# Designing a nanobody against a YCII-related domain-containing protein

The target is a YCII-related domain-containing protein: MSKFIVMYHARAPYMQMMQEMGATQEDMQAQMQAWMEWAGRCGDVLPEMGGPMVGNLKLTNAGSSASDRNVVGYSILEAENMAGAQAILEDHPHFKLDPSCEIEVHEVMNMPGQG

The starting nanobody, numbered sequentially along the chain: QVQLVESGGGLVQPGGSLRLSCAASGSEMDFDHFGWYRQAPGKQRELVAHIEANSNAMYADSVKGRFTISRDNAKNTVYLQMNSLKPEDTAVYYCNEITTIYSYIAWWGLFTKFSWGQGTQVTVSS

Predicted starting complex, target first:
């Protein structure tokens, strides 16, 4: 089993997108239920459901600036390999919110010398 | 640290009733959403019911009208009243606490703590 960092991309933070769409209380409850259903399907392979993120700071040796990565949330998954992680993320509620919504997945390697 | 203790499971005949309890404790509990899930052998864990801090509840279609989720905030306890039980309700039932912290949008976005209880077995058979 490996850990996978799941990054949720979108054009704007979730709160902003929901406000722009005029989301009702029922819309917000439906989104929560969809995420809880996904978490159930993951069972024990979702050690960290994560959360929404704001802020987009990029730091370099030359200074700081706003990041253009558009990362708006994250999760941590466990799977045997990338194909397994991809299968867990099929039909994910993030894809259904807005056409800009994308998921980026990175495998965490447990190499010799790690603690 | 948040601890979840499920109880109230057991063996019951079809048509019977059980009441499950989930006692939540811990110095870091700042959470206002609880869910009940179940997992039958060989199946994925599925959401059964969910209750918000304002006591709004949601139910899976398979249990609507038969199950009622409720909370007692004074006791930090969530209940699942299960009536008209069927053999297909046989499963290990898990309580889950989901932390949400945001101003007025009580959806997904702040599930920063997601923890399972150890589960309680419910068996419905004649």
């Amino acid at each position: 089993m490996s850990k996978f960092i799941v990054m949720y991309h979108a054009r704007a933070p979730y709160m902003q997108m929901m406000q722009e769409m005029g989301a009702t209380q029922e819309d917000m409850q439906a989104q929560m239920q969809a995420w809880m259903e996904w978490a159930g399907r993951c069972g024990d392979v979702l050690p960290e459901m994560g959360g929404p993120m704001v802020g987009n700071l990029k730091l370099t040796n030359a200074g700081s600036s706003a990041s253009d990565r558009n990362v708006v949330g994250y999760s941590i998954l466990e799977a045997e390999n990338m194909a397994g992680a991809q299968a867990i993320l099929e039909d994910h509620p993030h894809f259904k919110l807005d056409p800009s919504c994308e998921i980026e997945v990175h495998e965490v390697m447990n190499m010799p010398g790690q603690g | 640290q948040v601890q979840l203790v499920e109880s109230g499971g057991g063996l019951v005949q079809p048509g019977g009733s059980l009441r499950l309890s989930c006692a939540a404790s811990g110095s870091e509990m700042d959470f206002d959403h609880f869910g009940w899930y179940r997992q039958a052998p060989g199946k994925q864990r599925e959401l059964v019911a969910h209750i918000e801090a304002n006591s709004n509840a949601m139910y899976a279609d398979s249990v609507k009208g038969r199950f009622t989720i409720s909370r007692d905030n004074a006791k930090n306890t969530v209940y699942l009243q299960m009536n008209s039980l069927k053999p297909e309700d046989t499963a290990v039932y898990y309580c889950n606490e989901i932390t949400t912290i945001y101003s007025y949008i009580a959806w997904w976005g702040l599930f920063t703590k997601f923890s399972w209880g150890q589960g309680t077995q419910v068996t419905v058979s004649s």

All structures and outcomes here are computed predictions, plausible but untested by experiment.

## The CDR3 loop

The first mutant is p.Leu110His, in the binder's CDR3. The starting design has no reliable pose, so Leu110 has no known partners. With p.Leu110His, the binder is predicted to hold the target more firmly, and this mutant becomes the reference, the design to beat. A pose emerges in which His110 grazes target Gly51, though so light a contact hardly explains the gain.

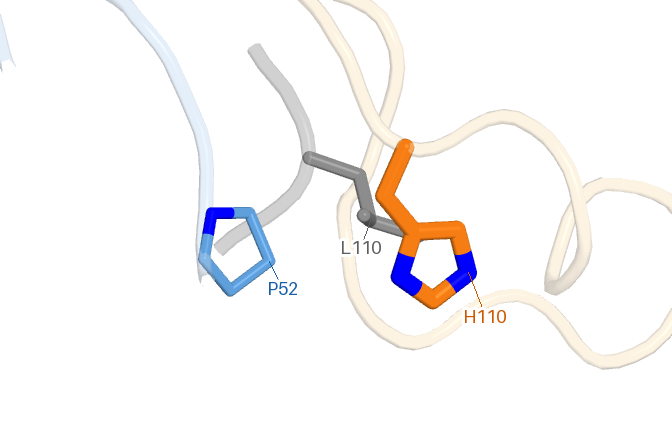
Close-up of p.Leu110His near target Pro52, with the old side chain in gray, the new one in orange and target residues in blue. The close-ups each come from a single predicted structure, whose polar contacts are dashed; some don't hold up in repeat predictions, and the text doesn't count them.

Binder Thr112 brushes target Met49. Where p.Thr112Leu is made, predicted affinity slips. The mutant has no dependable pose, perhaps because the larger, greasier leucine does not fit where threonine does.

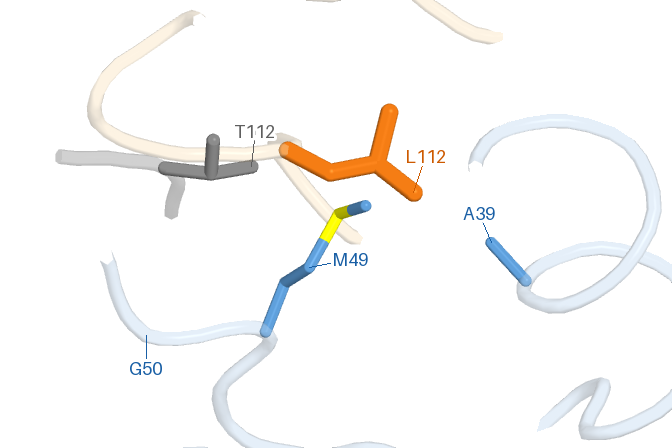
Close-up of p.Thr112Leu with target Ala39, Met49 and Gly50.

Binder Phe114 rests against a nonpolar patch formed by target Ala39, Leu46 and Met49. The substitution p.Phe114Ser renders the binder less sticky in the model, and its placement becomes uncertain. A small, polar serine probably leaves that patch uncovered.

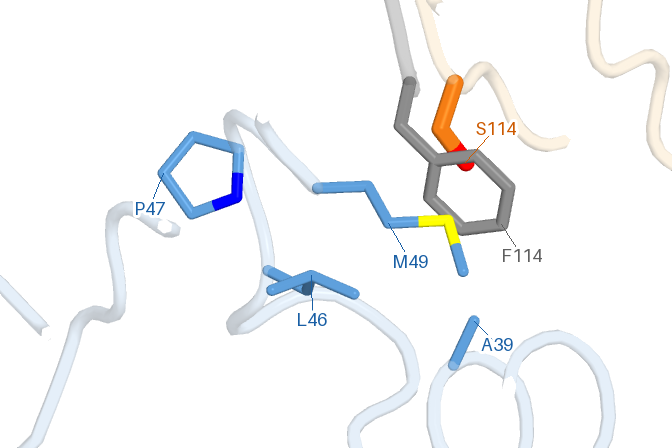
Close-up of p.Phe114Ser with target Ala39, Leu46, Pro47 and Met49.

Next, p.Phe114Val replaces the same ring with a short nonpolar side chain. This variant's predicted grip is far looser than the reference's, again without a clear pose. Hydrophobicity alone seems insufficient here, and the ring's size and reach likely matter.

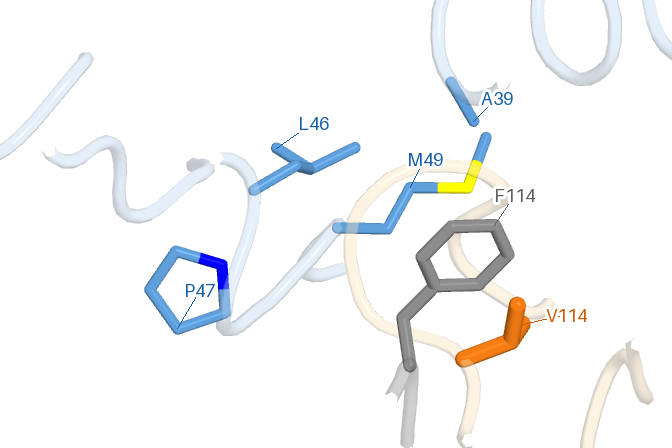
Close-up of p.Phe114Val, laid onto the reference pose, with target Ala39, Leu46, Pro47 and Met49.

The substitution p.Thr112Asp puts a negative charge at the binder position that brushes target Met49. Set against the reference, it is predicted to underperform by a wide margin, and no reliable pose remains. A carboxylate may be costly beside methionine, and together with the leucine result, this suggests the site prefers something small and neutral.

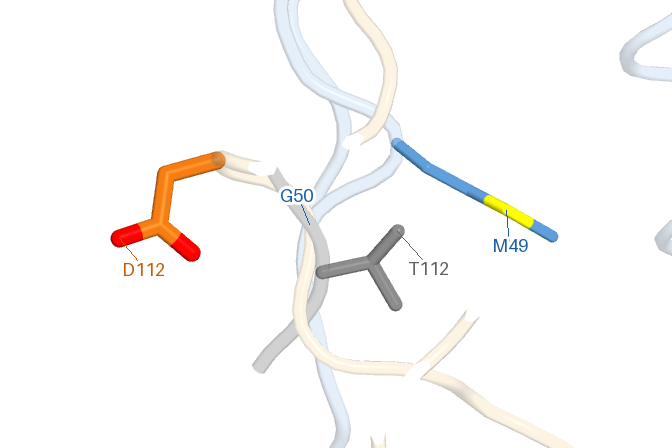
Close-up of p.Thr112Asp, laid onto the reference pose, with target Met49 and Gly50.

## Around the target's Gln29 and Met36

The mutant p.Glu52Phe + p.Met58Ile + p.Trp108Thr changes two CDR2 residues and one in CDR3. Binder Glu52 and Met58 both lie against target Gln29, with Glu52 also hydrogen bonding to it, while Trp108 has no consistent partner. With these substitutions, the binder is expected to hold the target less firmly. The pose becomes uncertain. Phenylalanine cannot make the hydrogen bond, but any of the three changes could be responsible.

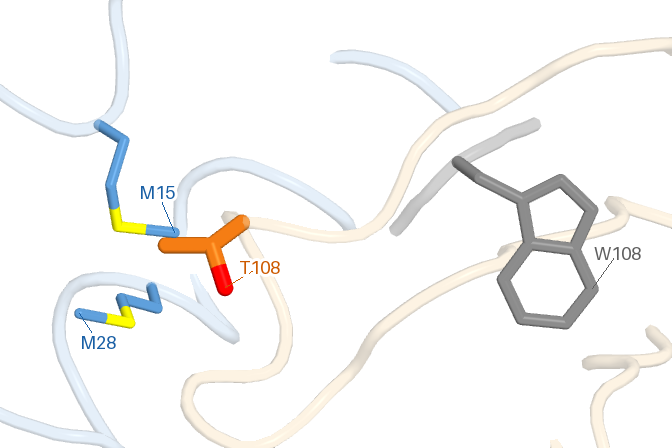
Close-up of p.Trp108Thr, laid onto the reference pose, with target Met15 and Met28.

In p.His50Tyr + p.His110Asn + p.Thr112Asp, the outgoing CDR2 residue His50 sits against target Met36, while binder His110 and Thr112 lightly touch target Gly51 and Met49, respectively. Where this set is introduced, computed affinity falls steeply, and the binder has no settled position. Asp112 is very damaging by itself, so the result says little about the other two.

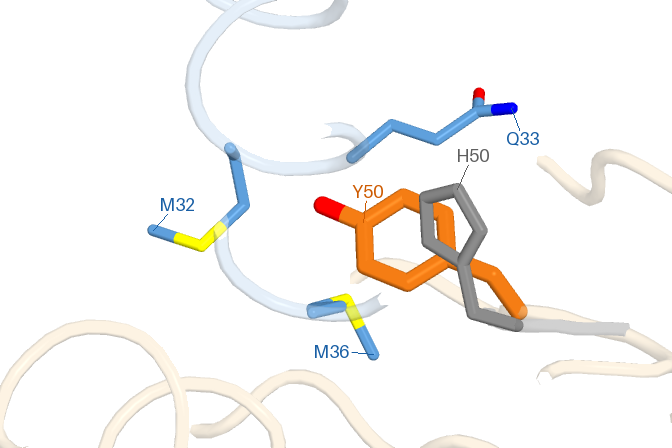
Close-up of p.His50Tyr, laid onto the reference pose, with target Met32, Gln33 and Met36.

On its own, p.Glu52Tyr replaces the binder glutamate that hydrogen bonds to target Gln29. It renders the binder much less sticky in the prediction, with no trustworthy pose. Tyrosine can form hydrogen bonds, but its bulky ring probably cannot present the hydroxyl where the carboxylate sat.

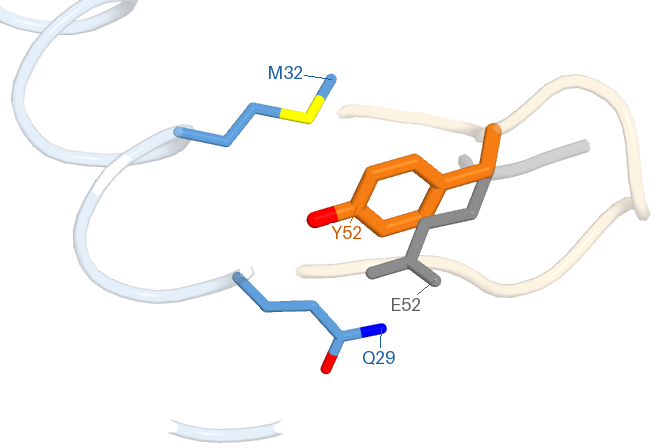
Close-up of p.Glu52Tyr with target Gln29 and Met32.

Binder Gly35, in CDR1, just reaches target Met36. The p.Gly35Asp variant's modelled grip is far looser than before, and its pose is unresolved. Glycine likely leaves room for the methionine, whereas aspartate adds both bulk and charge next to a nonpolar side chain.

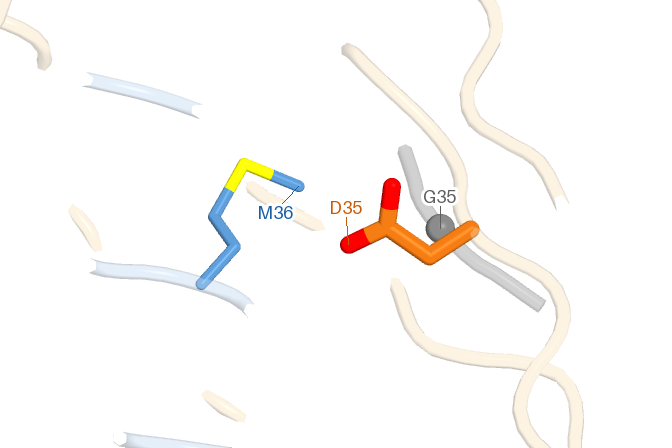
Close-up of p.Gly35Asp with target Met36.

## The target's glycine loop and methionines

The substitution p.His110Ile revisits the CDR3 histidine that grazes target Gly51. It is predicted to underperform the reference. Ile110 skims target Gly50 instead, and binder framework Arg45 gains a backbone-to-backbone hydrogen bond with target Arg41. Histidine has now fared better than both leucine and isoleucine, hinting that its flat, polar ring suits this loop, though the contacts do not show why.

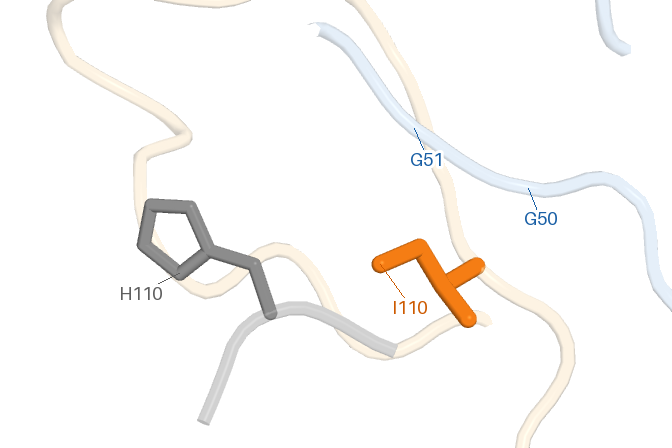
Close-up of p.His110Ile with target Gly50 and Gly51, the reference binder laid onto the mutant's pose.

The mutant p.His33Phe + p.Ala106Glu + p.Phe111Pro spans CDR1 and CDR3. Binder His33 leans on target Met32, Ala106 has no regular partner, and Phe111 only skims target Gly50. With these substitutions, the binder is predicted to hold the target more firmly, and all three carry forward into the new reference.

The pose shifts. Phe33 covers target Met32 and Met36, Glu106 meets target Met15, and Pro111 nestles against target Met32, Trp35 and Met49. Elsewhere, binder Tyr37 reaches target Met36, binder His110 reaches target Tyr8, and the backbone of binder Gly109 hydrogen bonds to target Trp35. Binder Met58 and Trp116 lose touch with target Gln29 and Asp44, respectively. Better nonpolar packing and a proline-stiffened loop are plausible reasons, but no single substitution can take the credit.

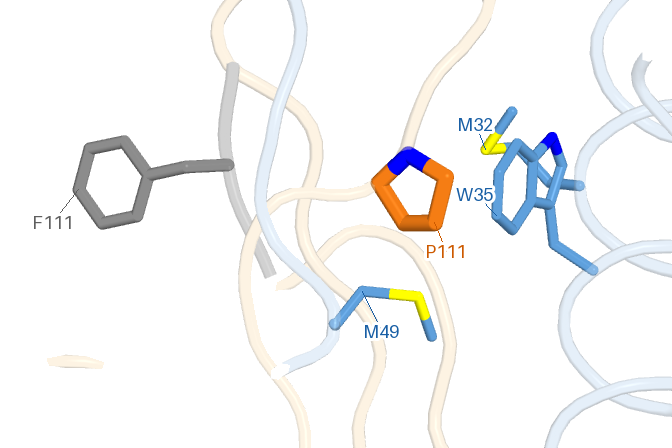
Close-up of p.Phe111Pro with target Met32, Trp35 and Met49, the previous binder laid onto the mutant's pose.

Binder Glu52 still lies against target Gln29 and hydrogen bonds to it. Where p.Glu52Phe is made alone, predicted affinity drops. The ring makes only glancing contact with the glutamine, and the hydrogen bond is gone. As with tyrosine, an aromatic seems a poor stand-in for a flexible hydrogen bond acceptor.

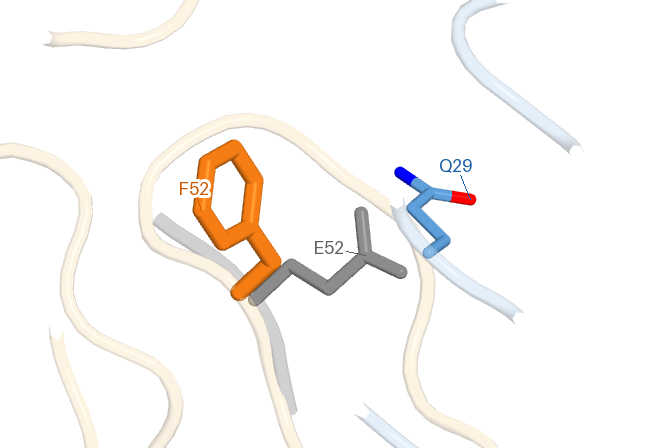
Close-up of p.Glu52Phe with target Gln29.

Binder Phe33 covers target Met32 and Met36. The substitution p.Phe33Lys renders the binder less sticky in the model. Lysine only brushes Met32 and loses Met36, suggesting that these methionines favor a broad nonpolar ring over a thin, charged chain.

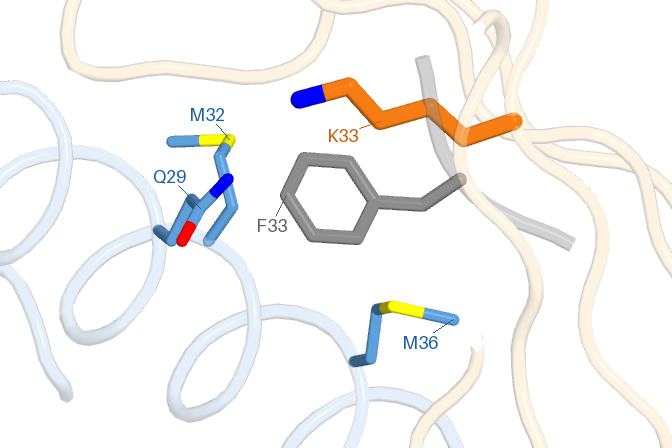
Close-up of p.Phe33Lys with target Gln29, Met32 and Met36.

The mutant p.Glu106Ala + p.Trp107Met + p.His110Asp alters three CDR3 residues. Glu106 contacts target Met15, and Trp107 contacts target Met28. His110 is surrounded by target Tyr8, Tyr14, Trp35, Met49, Gly50, Gly51 and Pro52, and hydrogen bonds to the backbone of target Tyr74. This variant's predicted grip is far looser than the reference's, and no clear pose survives. Burying aspartate in that largely nonpolar pocket is a likely cost, although the other two changes may contribute.

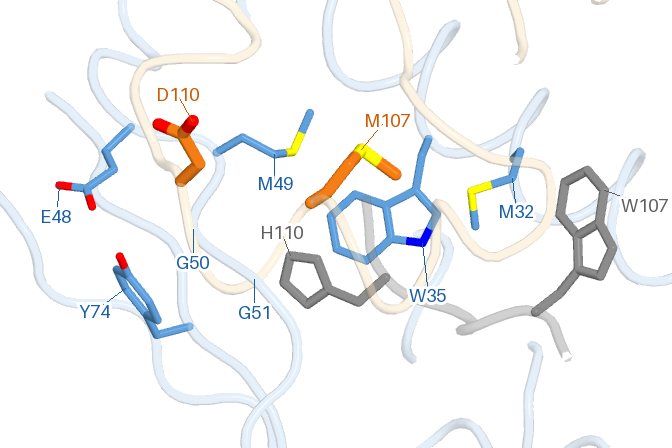
Close-up of p.His110Asp and p.Trp107Met, laid onto the reference pose, with target Met32, Trp35, Glu48, Met49, Gly50, Gly51 and Tyr74.

The substitution p.Ile98Phe enlarges a CDR3 residue that rests on target Met36. The mutant is predicted to outperform the reference and takes its place. Phe98 spans target Met32, Met36, Ala39 and Met49, probably filling nonpolar space that isoleucine could not. The pose shifts again, and binder Phe114 gains a backbone-to-backbone hydrogen bond with target Pro47. Meanwhile, binder Gly109 loses its bond to target Trp35, and binder His110 leaves target Tyr8 and Tyr14.

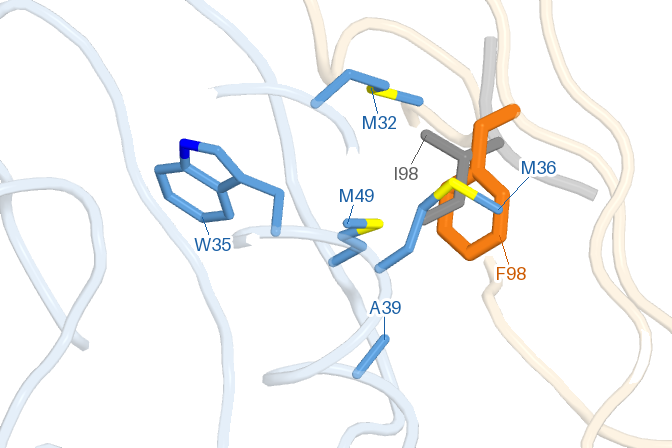
Close-up of p.Ile98Phe with target Met32, Trp35, Met36, Ala39 and Met49.

## The whole interface

The best design carries p.His33Phe + p.Ile98Phe + p.Ala106Glu + p.Leu110His + p.Phe111Pro: QVQLVESGGGLVQPGGSLRLSCAASGSEMDFDFFGWYRQAPGKQRELVAHIEANSNAMYADSVKGRFTISRDNAKNTVYLQMNSLKPEDTAVYYCNEFTTIYSYIEWWGHPTKFSWGQGTQVTVSS

It is predicted to bind far better than the starting nanobody, although its modelled interface is only moderately certain.

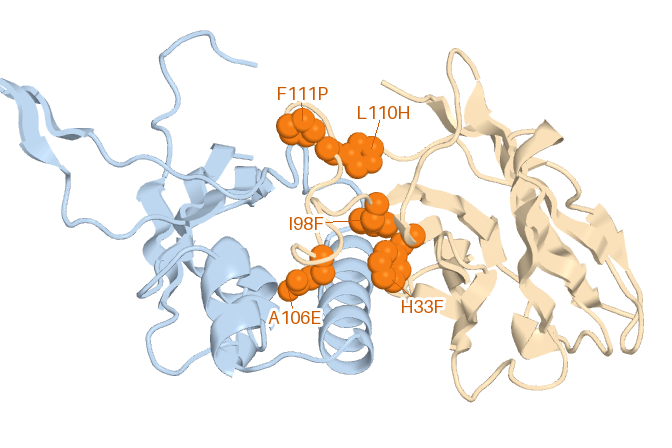
The final complex, with the target in pale blue, the binder in pale orange and side chains that differ from the start as orange spheres.

The predictions favor aromatic rings over the target's nonpolar patch of Met32, Met36, Ala39, Leu46 and Met49, supplied by binder Phe33, Phe98 and Phe114. Around that core, they favor polar partners. Binder Glu52 hydrogen bonds to target Gln29, binder His50 hydrogen bonds to target Gln33, and binder Arg45 forms a salt bridge with target Asp44. Binder Tyr37 and Trp116 bond to the target backbone at Met36 and Gly43, respectively. Of these polar contacts, only Glu52 is probed alone.

In CDR3, Trp107 and Trp108 lie against target Pro52, and the backbone of Pro111 bonds to target Tyr74. Histidine is the favored residue among those tried at binder position 110, though neither it nor Glu106 is among the final pose's main contacts.

The predictions argue against shrinking binder Phe114, putting an aromatic at position 52, or swapping Gly35 or Thr112 for the larger residues tried. They also disfavor charge against the target's methionines, whether lysine at binder position 33 or aspartate at 35 or 112.